# A minibinder interface on a bacterial glutaredoxin-related protein

The starting design is a 74-residue minibinder that rests its first and third helices against a bacterial glutaredoxin-related protein.

Target sequence: MNQPVLFFSELCPDTAPFVAALNARGIGYEAVNITASIKNLKRFLALRDSHTAFDARKAQGAIGIPVLQLADDSLVFRIEDLPPMV

Starting binder sequence: SPKDLPSSEQEDELEPAQWEYIKEFLRASSRGEDLRRVKRSILRRFKKQVSGFSPSPAQAARDLLDEILDKIAA

The two are predicted to dock like this:
Amino acid sequence: MNQPVLFFSELCPDTAPFVAALNARGIGYEAVNITASIKNLKRFLALRDSHTAFDARKAQGAIGIPVLQLADDSLVFRIEDLPPMV
Amino acid sequence: SPKDLPSSEQEDELEPAQWEYIKEFLRASSRGEDLRRVKRSILRRFKKQVSGFSPSPAQAARDLLDEILDKIAA
């Protein structure tokens, strides 16, 4: 089943409010902590290399987490852009 | 398994020191620090930590850390 994928790290302060917003909306997701293993980090970097949505963040030196990859492959970086309650 | 990756996960397994440096780098990024300077500091410290050990494993460990930090900074 294609479910949304959250790429995050506990080291990034924006993670907690983003996760709280997902939970409040009842959005289920696969959690990928990019600092839990090299496999997870490489998975995130492959996404980051393949999506132009990261271009502005790369230009500013930002990693681009947290980010939610939706089932349709679109990316959500900001809480205000999350889909409505399920 | 031909594609499943116990061997790949083991090949990609980082030493504890490398993983702590990667976390340091990610924290520096989230604070907007100069990542080129942070990378140089990390690689210098790690090179010193492994300088007395066998050359081939030490070189491989340094190269892997270098590659990962470059990917993060790109």

On binder helix 1, Trp19 covers target residues Thr35 through Ile38, Leu14 meets target Ile38, and Ile22 meets target Leu41. Binder Lys23 and Leu26 lie against target Leu11, with Leu26 also reaching target Ile63. Binder Asp12 forms a salt bridge with target Lys42, and binder Ser29 hydrogen-bonds to the backbone of target Gly61. From helix 3, Ile68 touches target Ile38, while Lys71 contacts target Leu45 and Asp49.

All structures and binding effects here are computed, and only experiments could confirm them. Each trial makes one binder substitution in the working design, the best variant up to that point.

## Helix 1 and the target loops

Trial 1 makes Trp19→Gln, replacing the ring that covers target Thr35, Ala36, Ser37 and Ile38. Predicted affinity is lower. The variant has no reliable bound pose, so the reason is uncertain, but a polar amide may be a poor cover for the nonpolar surface around Ile38.

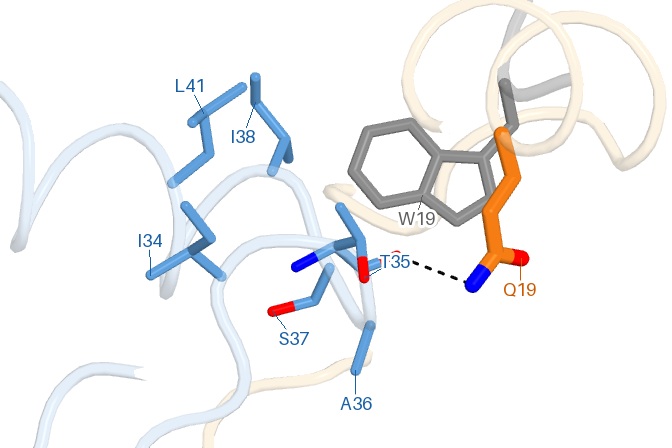
Trp19→Gln, with the old side chain in gray, the new one in orange, and target residues Ile34 through Ile38 and Leu41 in blue. These views use one predicted model apiece and draw its polar contacts as dashes; the discussion ignores those that don't recur across predictions.

In trial 2, Ser29→Arg changes the residue that hydrogen-bonds to the backbone of target Gly61. The substitution is predicted to strengthen binding and enters the working design. Arginine keeps that bond and also lies against target Gly61 and Ile63, which probably outweighs its closeness to the positive charge of target Arg48. Binder Glu15 and Ile22 replace Leu14 against target Ile38, and binder Lys23 leaves target Leu11.

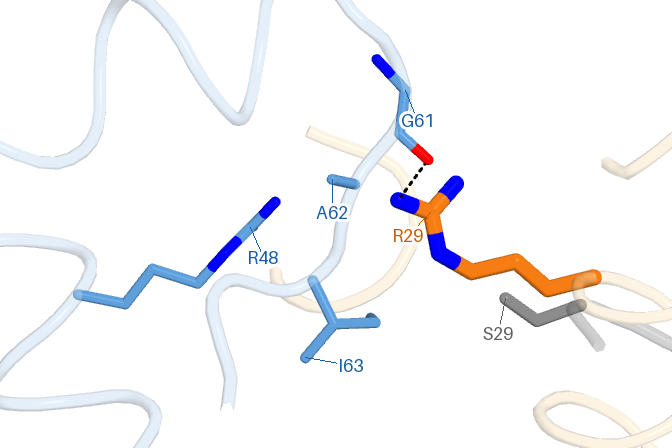
Ser29→Arg beside target Arg48, Gly61, Ala62 and Ile63, with the old binder overlaid on the new pose.

Trial 3 tests Glu15→Leu, where the glutamate rests on target Ile38. This variant is predicted to bind more weakly, so Glu15 stays. Leucine reaches target Thr35, Ser37 and Ile38, but the pose shifts, and binder Leu64 gains contact with Ile38 as binder Ile22 loses it. The added local contact may come at the expense of the overall fit.

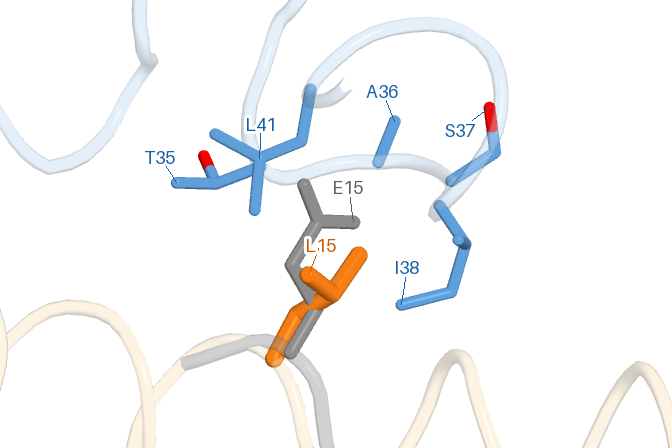
Glu15→Leu near target Thr35 through Ile38 and Leu41, with the old binder overlaid on the new pose.

## The binder's C-terminal end and target Arg48 and Asp49

Trial 4, Ala74→Leu, alters the terminal residue, which has a backbone hydrogen bond with target Arg48. Predicted affinity is essentially unchanged, and alanine is kept. Leucine makes the same bond and adds nothing, consistent with a contact that does not depend on the side chain.

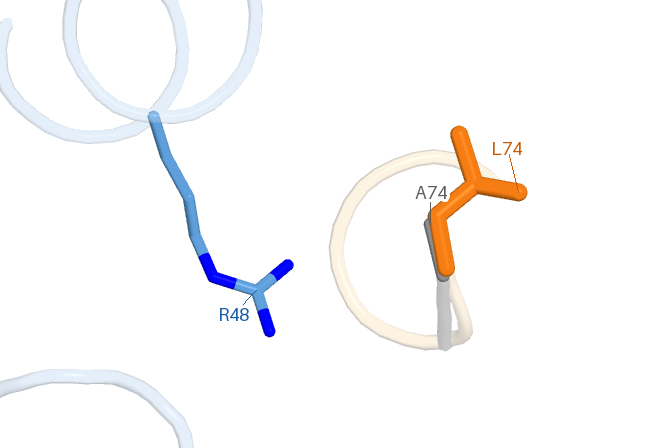
Ala74→Leu beside target Arg48.

Trial 5 makes Lys71→Arg. The lysine lies on target Leu45, has a backbone hydrogen bond with target Arg48 and forms a salt bridge with target Asp49. The change is predicted to stabilize the complex greatly, and Arg71 joins Arg29 in the working design. Arginine preserves these interactions and also packs against Asp49, perhaps because its broad guanidinium group fits the carboxylate better. Elsewhere, binder Leu26 gains target Leu41, while binder Glu15 loosens from target Ile38.

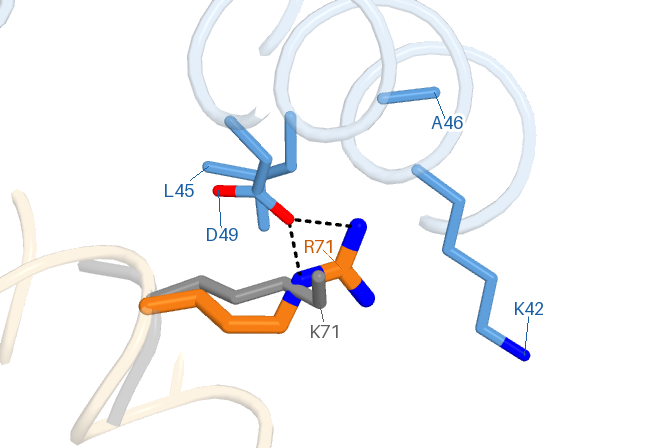
Lys71→Arg among target Lys42, Leu45, Ala46 and Asp49.

## Along the contact face of helix 1

In trial 6, Ser30→Met lengthens a side chain that only grazes target Leu11 and Ile63. Predicted affinity is much lower, and serine stays. Methionine contacts target Leu11, Cys12 and Ile63, but binder Arg29 loses a hydrogen bond to the backbone of target Lys58, and binder Leu26 trades target Leu41 for Ile63. The extra bulk may disturb its neighbors.

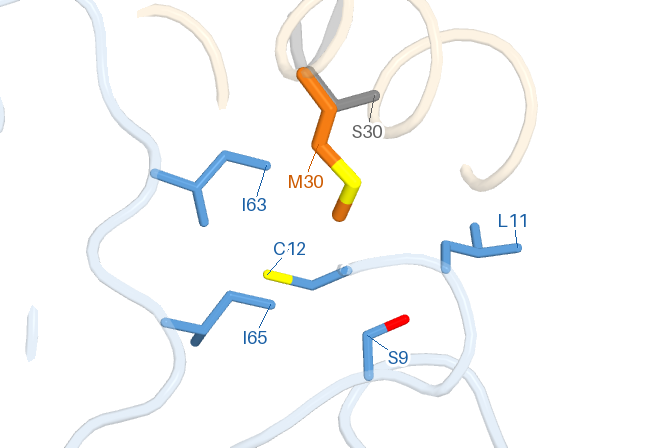
Ser30→Met near target Ser9, Leu11, Cys12, Ile63 and Ile65.

Trial 7 repeats Glu15→Leu, now with Arg71 present and the glutamate just brushing target Ile38. It is expected to reduce affinity and is not kept. This time leucine finds no lasting partner. Nearby contacts rearrange, with binder Leu14 regaining target Ile38 but binder Leu26 and Ile72 losing target Leu41 and Leu45, respectively. In both backgrounds, leucine seems to change how the binder sits.

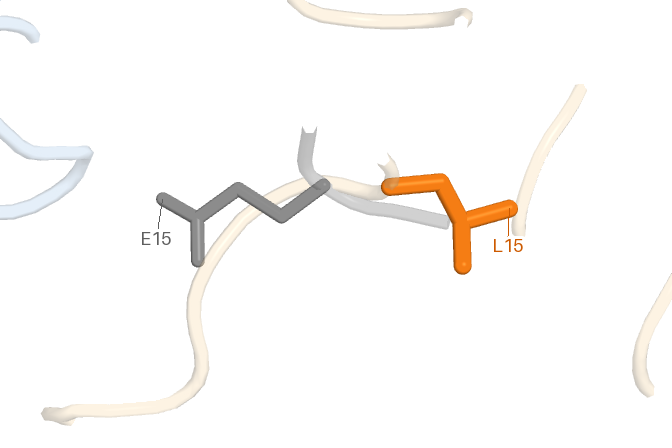
Glu15→Leu, with the old binder overlaid on the new pose and no target residue near enough to draw.

Trial 8 introduces Ile22→Glu at a position that rests against target Ile38. The variant is predicted to bind far more weakly and is set aside. No dependable pose emerges, but burying a carboxylate against a hydrophobic side chain would plausibly be costly.

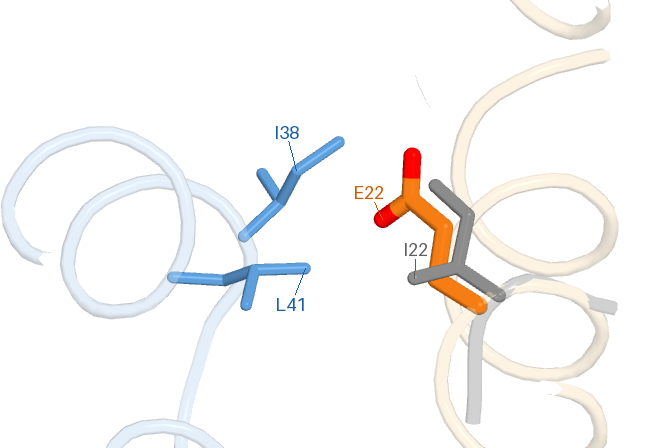
Ile22→Glu near target Ile38 and Leu41, with the variant placed on the earlier design's pose.

Trial 9 is Arg29→Leu. The arginine sits near target Arg48, hydrogen-bonds to the backbones of target Lys58 and Gly61, and lies against Gly61 and Ile63. The substitution is predicted to weaken binding sharply, so Arg29 remains. Of those contacts, leucine retains only Ile63. Its side chain cannot donate hydrogen bonds, which likely accounts for the loss.

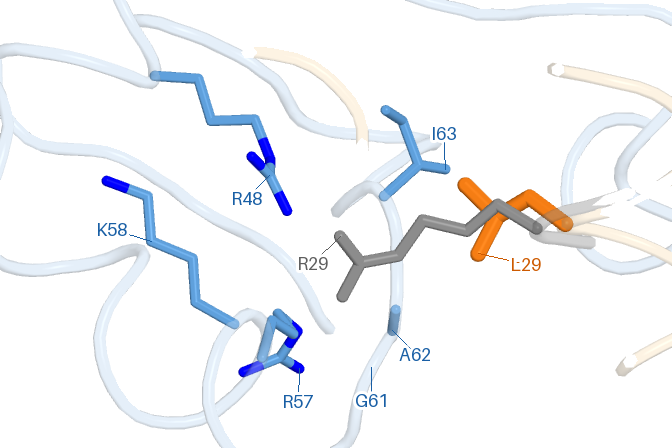
Arg29→Leu with target Arg48, Lys58, Gly61 and Ile63.

## Helix 3 and the surface from target Leu41 to Ile63

Trial 10, Ile72→Val, shortens a side chain in contact with target Leu45. It is predicted to destabilize the complex, and isoleucine is retained. Valine still touches Leu45, but binder Leu26 loses target Leu41, and binder Arg29 loses its bond to target Lys58 and its packing against target Gly61. The cost may therefore be indirect, despite some new contact with target Ala36 and Ile38.

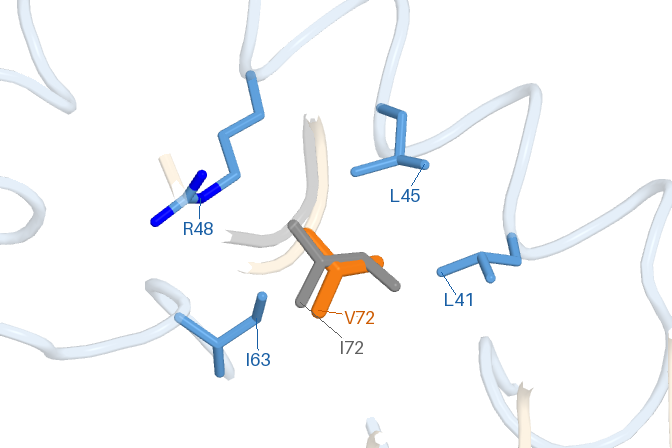
Ile72→Val near target Leu41, Leu45, Arg48 and Ile63.

In trial 11, Asp70→Glu changes a residue with no persistent target contact. Predicted affinity stays about the same, and the working design keeps aspartate. Glutamate also stays clear of the target and carries the same charge, which probably explains the neutral result.

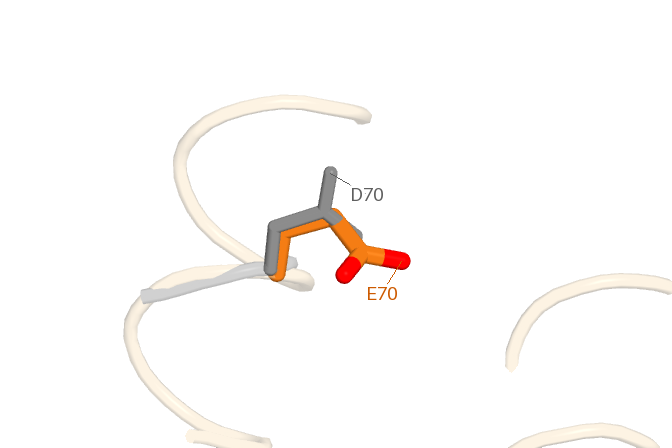
Asp70→Glu, with no target residue within drawing distance.

Trial 12 tests Arg29→Ile, replacing the side chain that bonds to the backbones of target Lys58 and Gly61 and reaches target Ile63. Predicted affinity is far lower, and arginine stays. Like leucine, isoleucine touches only Ile63. The two results suggest that hydrophobic contact here cannot replace hydrogen bonding to the target backbone.

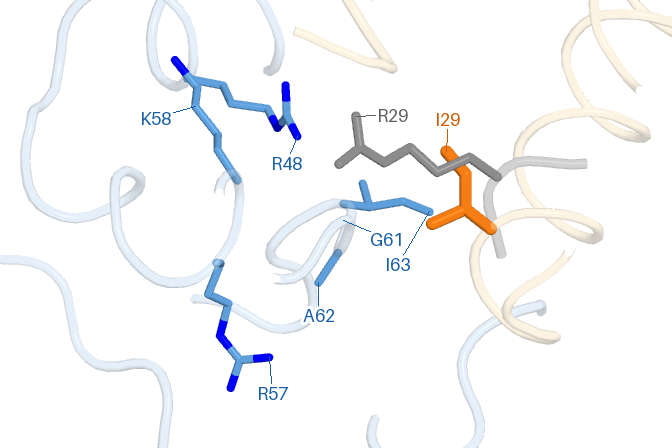
Arg29→Ile with target Arg48, Lys58, Gly61 and Ile63.

Trial 13 makes Ile68→Val, where the isoleucine lightly contacts target Ile38, Leu41, Lys42 and Leu45. The substitution is expected to reduce affinity and is dropped. Valine skims only Leu41 and Leu45, so the longer side chain probably fills useful space even when its contacts are loose.

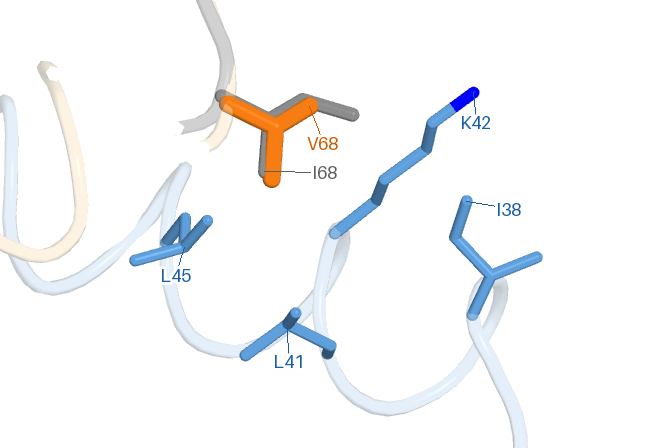
Ile68→Val facing target Ile38, Leu41, Lys42 and Leu45.

## The middle of helix 1 and target Leu11, Thr35 and Leu41

In trial 14, Leu26→Glu replaces a side chain lying against target Leu41. It is predicted to destabilize the complex severely, and leucine remains. The variant cannot be placed on the target with confidence. As at binder position 22, the likely problem is a charge on a nonpolar surface.

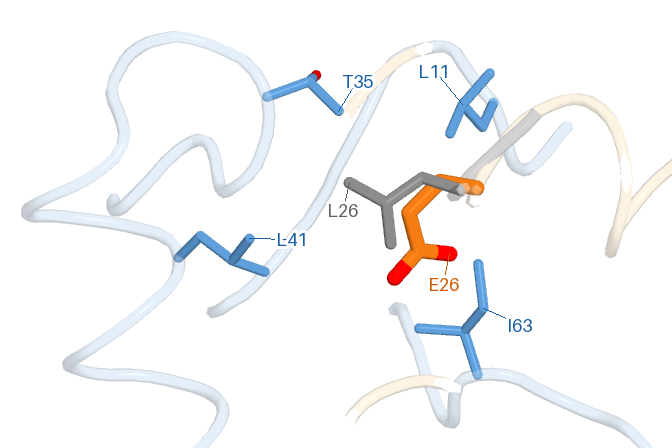
Leu26→Glu near target Leu11, Thr35, Leu41 and Ile63, with the variant placed on the earlier design's pose.

Trial 15 makes Trp19→Ile, where the ring now contacts target Thr35, Ser37, Ile38 and Leu41. The variant is predicted to bind more tightly and becomes the working design. Isoleucine keeps Thr35, Ser37 and Ile38, while binder Ile22 takes over Leu41. Binder Glu15 now packs against Ile38 and hydrogen-bonds to its backbone, although binder Leu26 loses Leu41 and binder Arg29 loses its bond to target Lys58. Taken with the glutamine result, this suggests that the site needs a nonpolar side chain, and that a compact one lets its neighbors settle closer.

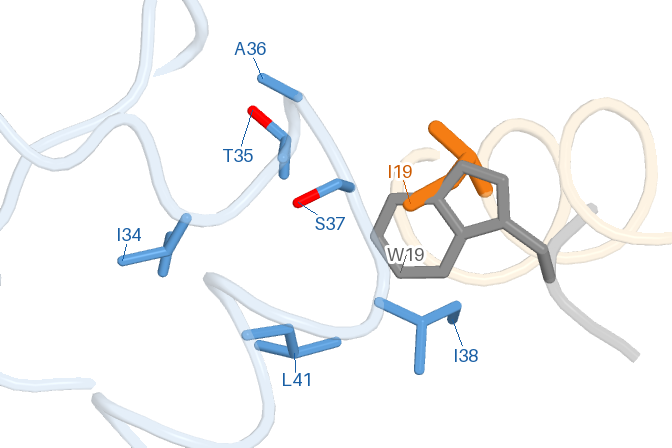
Trp19→Ile against target Ile34 through Ile38 and Leu41.

Trial 16 tests Lys23→Ile. The lysine forms a salt bridge with target Glu10 and lies along target Leu11 and Thr35. The substitution is predicted to weaken binding greatly, so lysine stays. No trustworthy pose is available to show why, but isoleucine lacks both the reach and the charge to pair with Glu10.

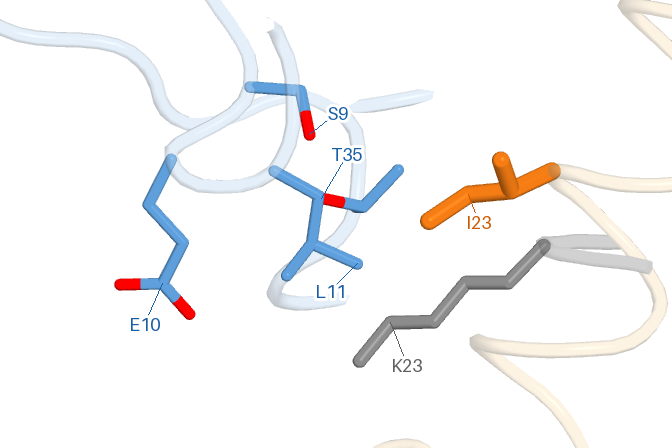
Lys23→Ile near target Ser9, Glu10, Leu11 and Thr35.

## The whole interface

The best design carries Trp19→Ile/Ser29→Arg/Lys71→Arg. Its predicted affinity is much higher than that of the starting design, and its interface is modelled with confidence.

Final binder sequence: SPKDLPSSEQEDELEPAQIEYIKEFLRARSRGEDLRRVKRSILRRFKKQVSGFSPSPAQAARDLLDEILDRIAA

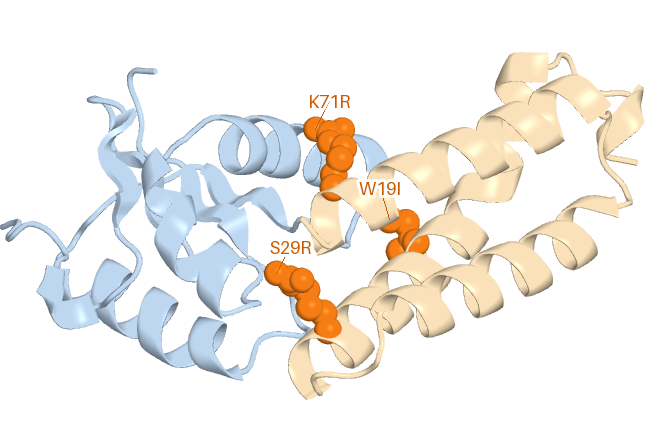
The final complex, with the target in pale blue, the binder in pale orange and the side chains that differ from the start as orange spheres.

The predictions favor a hydrophobic center, with binder Ile19, Ile22, Leu26, Ile68 and Ile72 covering target Leu11, Ile38, Leu41 and Ile63. Isoleucine is preferred over tryptophan at position 19 and over valine at positions 68 and 72.

Around that center, they favor long side chains with polar tips. Binder Arg29 bonds to the backbone of target Gly61 and Ala62, and binder Glu15 to the backbone of target Ile38. Binder Arg71 lies across target Leu45 and pairs with Asp49, while binder Lys23 pairs with target Glu10.

On the binder, the predictions argue against glutamate at 22 or 26, glutamine at 19, methionine at 30, and branched hydrophobic replacements at 15, 23 or 29. The substitutions tried at 70 and 74 make little predicted difference.